# Mutating a minibinder against human colipase

The target is human colipase: GIIINLENGELCMNSAQCKSNCCQHSSALGLARCTSMASENSECSVKTLYGIYYKCPCERGLTCEGDKTIVGSITNTNFGICHDAGRSKQ

The starting minibinder is: GHGPSAKEQMKEELRPNAPEMRAMWIRKLAEGRRTGLLSKKDLRQLERQIRSIEEFMEEERRQ

A model of the two together, with the target as the first chain:
């Protein structure tokens, strides 16, 4: 049957298989593992490639904000760093 | 909250790709065995994933 509810650290082929809802690319043999959502100041991404994230999306309450190595002109909507920056601007 | 279940999402991803995904995972299993880069637990997990794909392919043939 279809494998779901995998724990962190277990090999996965799709984020839907993971209790965390994130299957993140690992460097070993191009495999991926179930991984917790990205915490504050950690790298993140917002898109999958065939159901696998390069970096997990941010945990609830944080925003994945673009790479800040190029000031002002580039907003990286696919990759970023998790911040609690825009939640309560008013 | 409002979307297909996890199993349905997996089936939608597998349906167009299952033979190719199975082949890829078999190659990863073989390389993991040869290189020693994967623990015995990881190798068992790869075997389980391959069996899951094979079971899906068999179920699809019946539809």
């Amino acid at each position: 049957g279809i494998i779901i509810n995998l724990e962190n650290g277990e090999l996965c082929m799709n984020s839907a298989q993971c209790k965390s809802n994130c299957c993140q690319h690992s460097s070993a043999l191009g495999l991926a593992r179930c991984t917790s959502m990205a915490s504050e100041n950690s790298e993140c991404s917002v898109k999958t490639l065939y159901g696998i994230y390069y970096k997990c999306p941010c945990e609830r309450g944080l925003t994945c904000e673009g790479d800040k190595t190029i000031v002002g002109s580039i907003t990286n909507t696919n990759f970023g760093i998790c911040h609690d920056a825009g939640r309560s601007k008013q | 909250g409002h979307g297909p279940s996890a199993k349905e999402q997996m089936k939608e991803e597998l349906r167009p790709n299952a033979p190719e995904m199975r082949a890829m995972w078999i190659r990863k299993l073989a390389e993991g065995r040869r290189t020693g880069l994967l623990s015995k637990k990881d190798l068992r997990q790869l075997e389980r994933q391959i069996r899951s794909i094979e079971e899906f392919m068999e179920e699809e043939r019946r539809q």

All structures here are computed models, and every effect on binding is predicted from them rather than measured.

## Round 1: A6R, M10F and K28I

In the binder's first helix, A6 touches target I4, and M10 lies against target I2, M13, N14 and Q17. K28, in helix 2, hydrogen-bonds to the backbone of target L29 and leans on L31. With A6R, M10F and K28I the design ranks lower, so the start remains the incumbent.

R6 finds hydrogen bonds to target C18, K19 and N21, but F10 loses target M13, and I28 cannot make lysine's hydrogen bond. The losses may outweigh the gains.

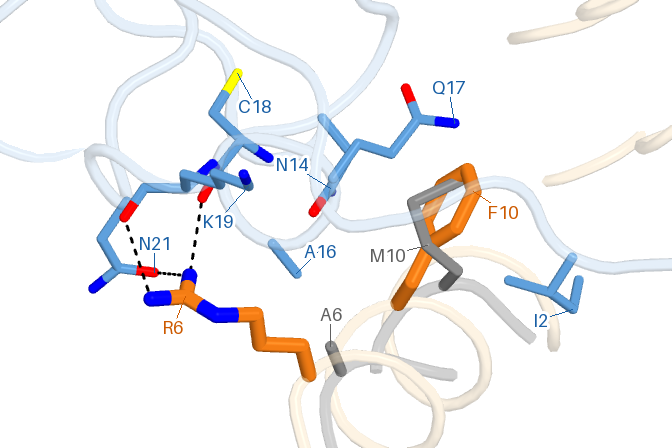
M10F and A6R near target I2, N14, Q17 and K19, with old side chains gray, new ones orange and target residues blue. The close-ups each come from a single predicted structure, whose polar contacts are dashed; the text counts only contacts that most of the models share.

## Round 2: M21L, W25V and Q45Y

Binder M21 rests on target M13, W25 spans target C12, M13 and L31, and Q45 hydrogen-bonds to target E10 and the L11 backbone. Introducing M21L, W25V and Q45Y leaves the ranking about level, and the incumbent stays.

L21 still meets target M13, now the only partner of the small V25. Y45 gives up target E10 but covers I3, L6 and L11, so packing gained on helix 3 may offset packing lost on helix 2.

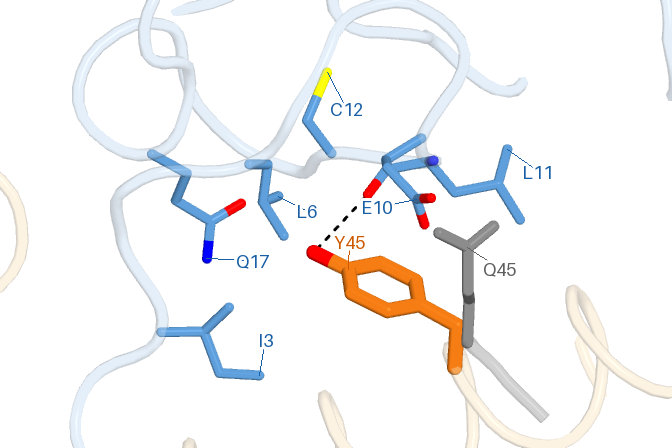
Q45Y beside target I3, L6, E10 and L11.

## Round 3: K11V, Q49W and S52I

Binder K11 touches target I2. Q49 hydrogen-bonds to target Q17 and the L11 backbone, S52 to the target's G1 backbone, and both contact target I3. Together K11V, Q49W and S52I are predicted to diminish binding and are dropped.

W49 spreads over a broad patch, but V11 leaves the interface and I52 only grazes it. The extra nonpolar surface apparently fails to repay the lost hydrogen bonds and contacts around the target's N-terminus.

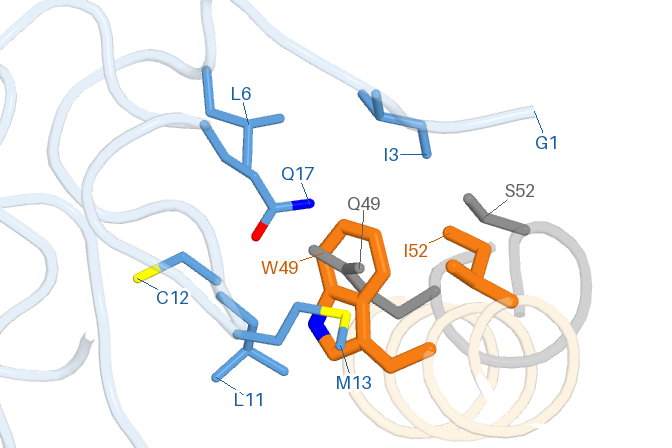
Q49W and S52I with target G1, I3, L11, M13 and Q17.

## Round 4: K28L and E55Y

K28L and E55Y replace two charged binder residues that hydrogen-bond to the target backbone, at L29 and G1 respectively. Predicted binding hardly moves, and neither is kept.

L28 lies against target L31 and Y55 against target G1, both without a hydrogen bond. Those bonds may be worth little, as is common where water competes for them.

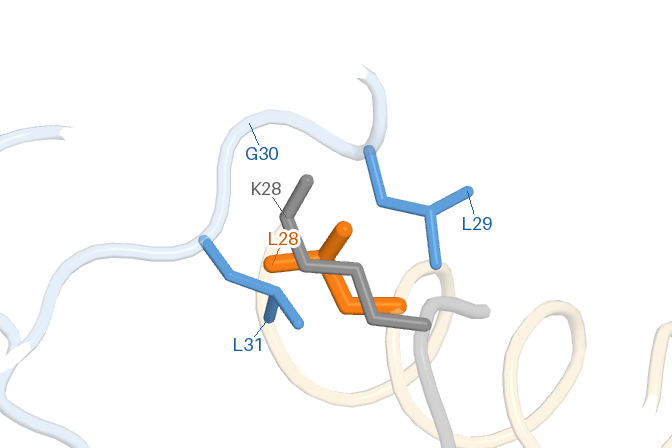
K28L next to target L29, G30 and L31.

## Round 5: E13F, T35S and R48L

Binder E13 sits against target Y50, T35 has no steady partner, and R48 lies on target I3. The variant with E13F, T35S and R48L is expected to be a stronger binder and becomes the incumbent.

F13 keeps target Y50 and adds M13 and N14, whereas S35 and L48 merely brush target L29 and I3. An aromatic ring suits methionine and tyrosine neighbours, making F13 the likeliest contributor, though it is not tested alone.

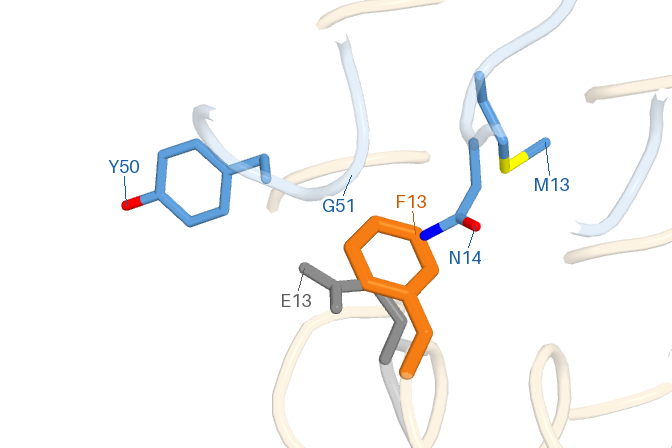
E13F among target M13, N14 and Y50.

## Round 6: K11F, F13M and N17V

K11F changes a binder residue on target I2, F13M replaces the ring on target M13, N14 and Y50, and N17V alters a loop residue with no stable contact. This design ranks far worse and is discarded.

The binder's new methionine reaches only target Y50, while F11 stays on target I2 and V17 remains unengaged. Losing the ring is a plausible cause, although helix 1 also sheds contacts at positions 6, 7 and 9.

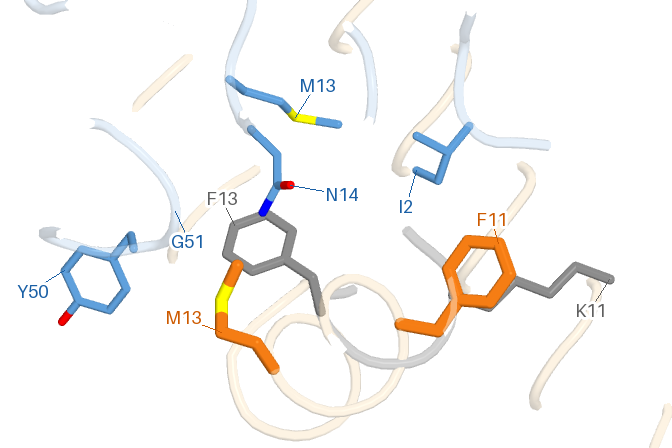
F13M and K11F with target I2, M13, N14 and Y50.

## Round 7: A6P and Q45M

In the incumbent, A6 touches target I4, and Q45 hydrogen-bonds to target E10 while resting on L11. A6P with Q45M is predicted to boost binding slightly, and both are carried forward.

P6 keeps target I4, M45 keeps target L11, and binder K41 now forms a salt bridge with target E10. Methionine may suit the leucine better, and proline is often comfortable at the start of a helix; either could supply the small gain.

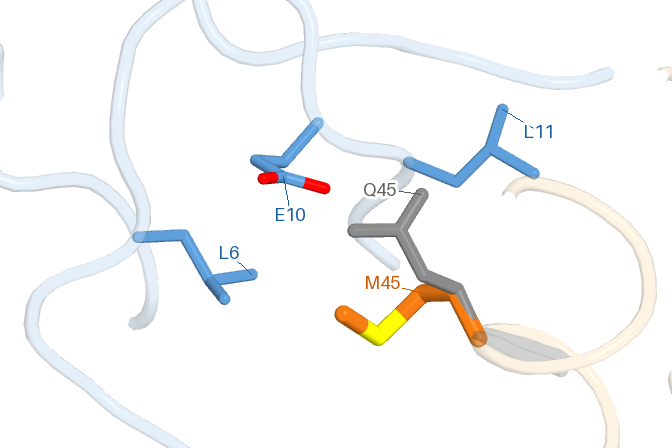
Q45M near target L6, E10 and L11.

## Round 8: P6E, M10F and W25Y

Binder P6 contacts target I4, M10 nestles among target I2, M13, N14, A16 and Q17, and W25 covers target C12, M13 and L31. After P6E, M10F and W25Y the design ranks about the same, so the incumbent holds.

E6 makes only glancing contact and F10 loses target A16, but Y25 gains a hydrogen bond to the target's C12 backbone. These effects may cancel. Phenylalanine at position 10 is evidently tolerable in this company.

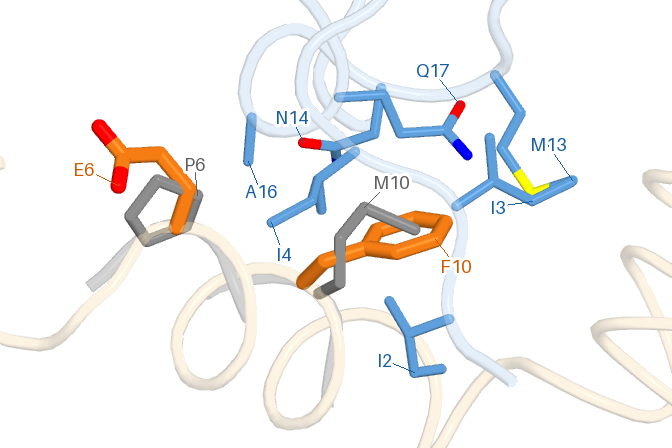
M10F and P6E with target I2, I4, M13, A16 and Q17.

## Round 9: K7R and F13L

Binder K7 lies across target I2 and I4, and F13 across target M13, N14 and Y50. The pair K7R and F13L gives what is expected to be a weaker binder, and is set aside.

R7 retains only target I4, and L13 holds target N14 and Y50, even as other binder residues gather around that tyrosine. As in round 6, a nonaromatic replacement seems a poor substitute for F13, though K7R may share the blame.

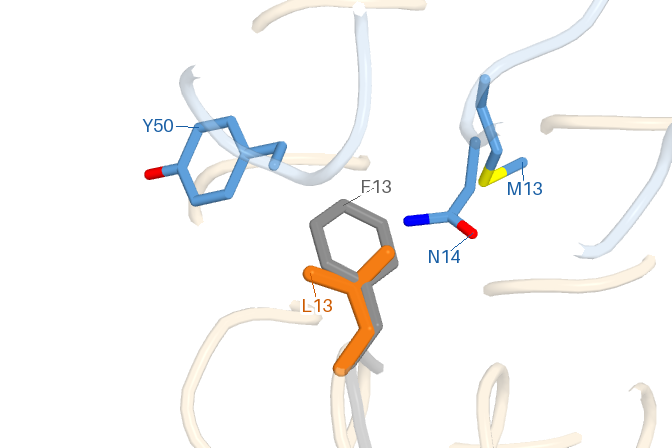
F13L against target M13, N14 and Y50.

## Round 10: M10Y, K11L and F56M

Binder M10, K11 and F56 all touch target I2, with M10 also reaching target M13, N14, A16 and Q17. Combining M10Y, K11L and F56M is predicted to diminish binding, leaving the incumbent in place.

All three keep target I2, but Y10 loses target M13 and A16, and binder P6, K7 and Q9 each lose a contact. The bulkier tyrosine may disturb how helix 1 sits.

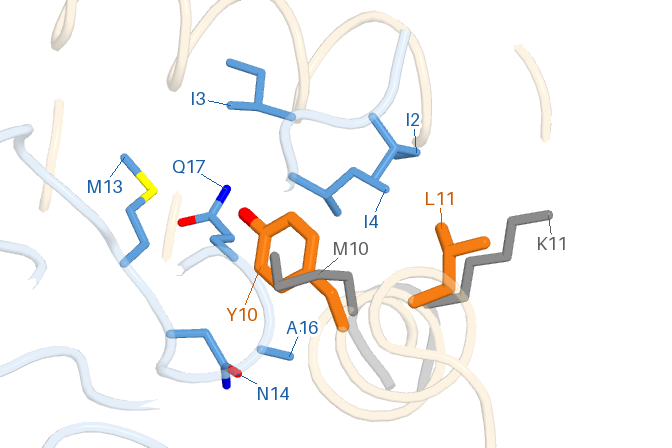
M10Y and K11L beside target I2, M13, N14, A16 and Q17.

## Round 11: G3H, K7E and L48R

Binder G3 has no lasting contact, K7 touches target I2 and I4, and L48 skims target I3. G3H, K7E and the reversion L48R make little difference to the ranking and are not adopted.

H3 stays free, E7 keeps target I2, and R48 settles back on target I3. Tolerance of the returning arginine suggests that R48L was not the main source of the gain in round 5.

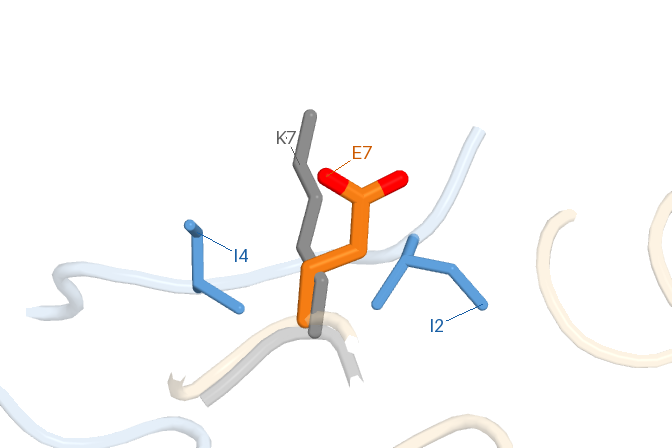
K7E by target I2 and I4.

## Round 12: W25F, D42F and F56L

Binder W25 covers target C12, M13 and L31, D42 touches target L11 and forms a salt bridge with R33, and F56 meets target I2. With W25F, D42F and F56L the design ranks far lower and is rejected.

The binder can no longer be placed reliably, so new contacts cannot be read. Other variants tolerate smaller residues at position 25, which casts suspicion on the loss of D42's charge, but the three mutations are not separated.

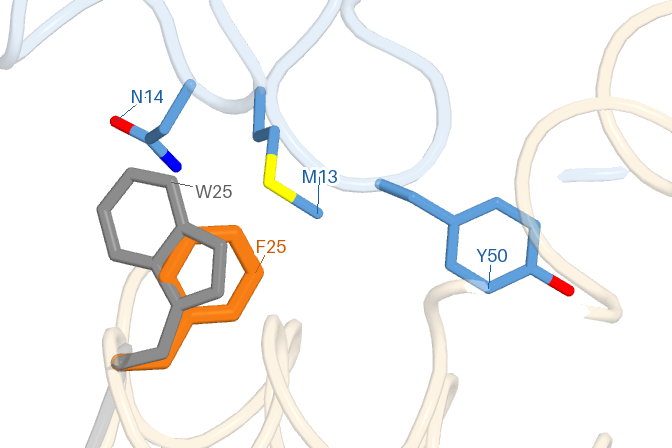
W25F, with the old binder overlaid on the new pose, near target M13, N14 and Y50.

## Round 13: P6V, W25V and Q49I

P6V alters the binder's contact with target I4, W25V removes the ring over target C12, M13 and L31, and Q49I removes the amide bonded to target L11 and Q17. Predicted binding is essentially unchanged, and the incumbent stands.

V6 touches target I4 and A16, V25 loses steady contact, and I49 keeps only target M13. Binder K28 and L46 gain some packing, but the contacts do not really explain why the losses cost so little.

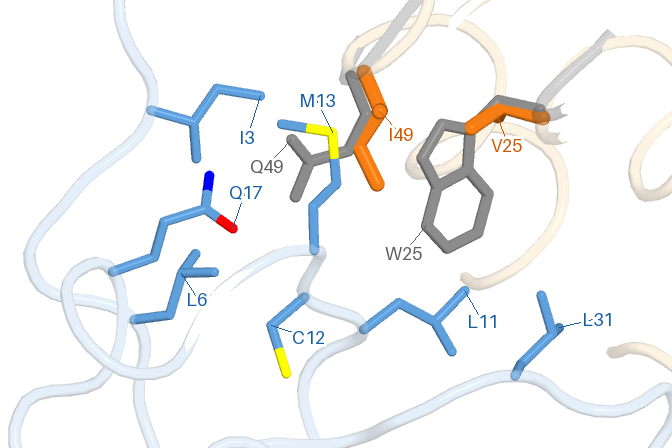
Q49I and W25V with target L11, C12, M13, Q17 and L31.

## Round 14: K11E, W25Y and A30R

Binder K11 rests on target I2 and W25 on target C12, M13 and L31, while A30 has no regular partner. The design carrying K11E, W25Y and A30R ranks slightly higher and takes over as incumbent.

E11 keeps target I2, and R30 stays unengaged. Y25 lies on target M13 and again hydrogen-bonds to the C12 backbone. That bond may help modestly, though it brought no net gain alongside the other mutations of round 8.

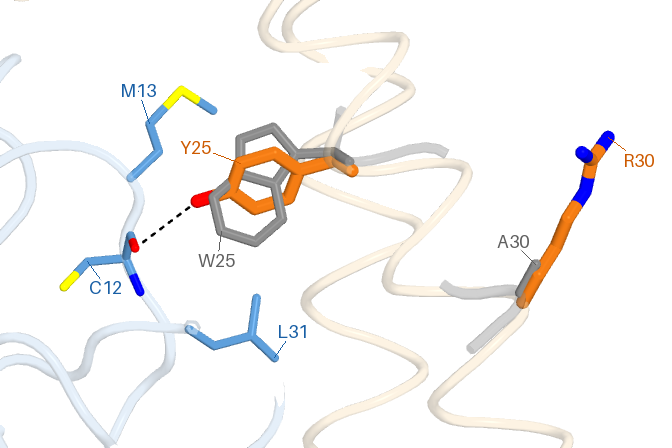
W25Y and A30R, shown with target C12, M13 and L31.

## Round 15: I26E, L46I and Q49F

Binder I26 makes no steady contact, L46 touches target L11 and L31, and Q49 lies on target I3 and M13 while bonding to L11 and Q17. I26E, L46I and Q49F together rank level with the incumbent and are not retained.

E26 remains free and I46 keeps both partners. F49 trades hydrogen bonds for packing on target I3, L11, C12 and M13, while binder M10, F13 and M21 lose that methionine. Contact seems redistributed rather than added.

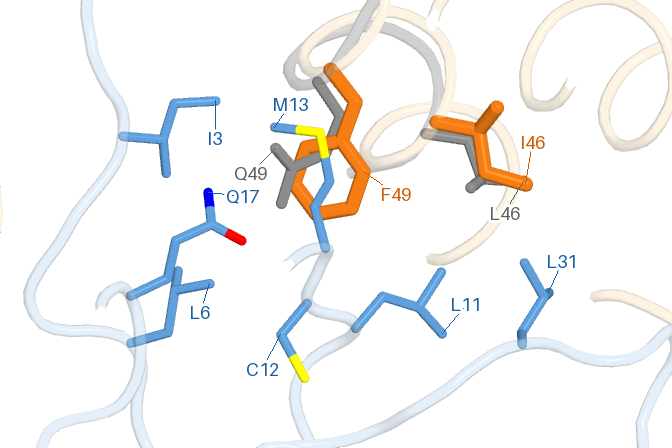
Q49F and L46I among target I3, L11, M13 and L31.

## Round 16: F13D, L14F and I53V

Binder F13 engages target M13, N14 and Y50, L14 grazes target I2 and M13, and I53 touches target M13. F13D, L14F and I53V are predicted to diminish binding sharply, and none is kept.

D13 has no stable contact, although F14 now covers target I2, M13 and N14, and V53 keeps its partner. A short, charged side chain probably cannot do the ring's job, and a phenylalanine one position along does not reach target Y50.

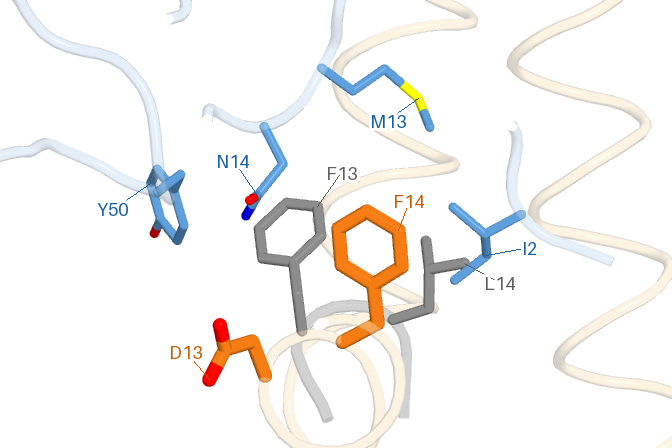
L14F and F13D near target I2, M13, N14 and Y50.

## The resulting design

The best design is that of round 14, carrying A6P, K11E, E13F, W25Y, A30R, T35S, Q45M and R48L. It ranks far better than the start, and its interface is predicted with confidence.

Its sequence is: GHGPSPKEQMEEFLRPNAPEMRAMYIRKLREGRRSGLLSKKDLRMLELQIRSIEEFMEEERRQ

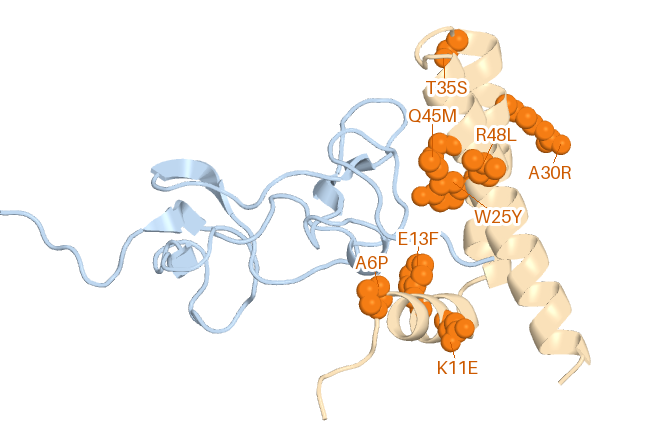
The final complex, with colipase pale blue, the binder pale orange and side chains that differ from the start as orange spheres.

## What colipase wants from a binder

The predictions favor nonpolar cover around target M13, supplied by binder M10, F13, M21, Y25 and I53. The clearest preference is for phenylalanine at position 13, against target N14 and Y50. Every design replacing it, with methionine, leucine or aspartate, ranks lower, though always alongside other mutations. Methionine is the safer choice at position 10, where aromatic variants at best break even. Position 25 is permissive, with perhaps a slight edge for tyrosine and its bond to the target backbone.

Binder L37, L38, M45 and L46 extend the nonpolar cover over target L11, L29 and L31, flanked by salt bridges from binder D42 to target R33 and binder K41 to target E10. The predictions favor keeping D42 acidic and S52 small and polar, though each case rests on one combined variant. Binder Q49 makes two hydrogen bonds, yet designs with isoleucine or phenylalanine there hold level, while the one with tryptophan falls. Bulk for its own sake is best avoided, since a larger side chain can gain contacts while its neighbours lose theirs.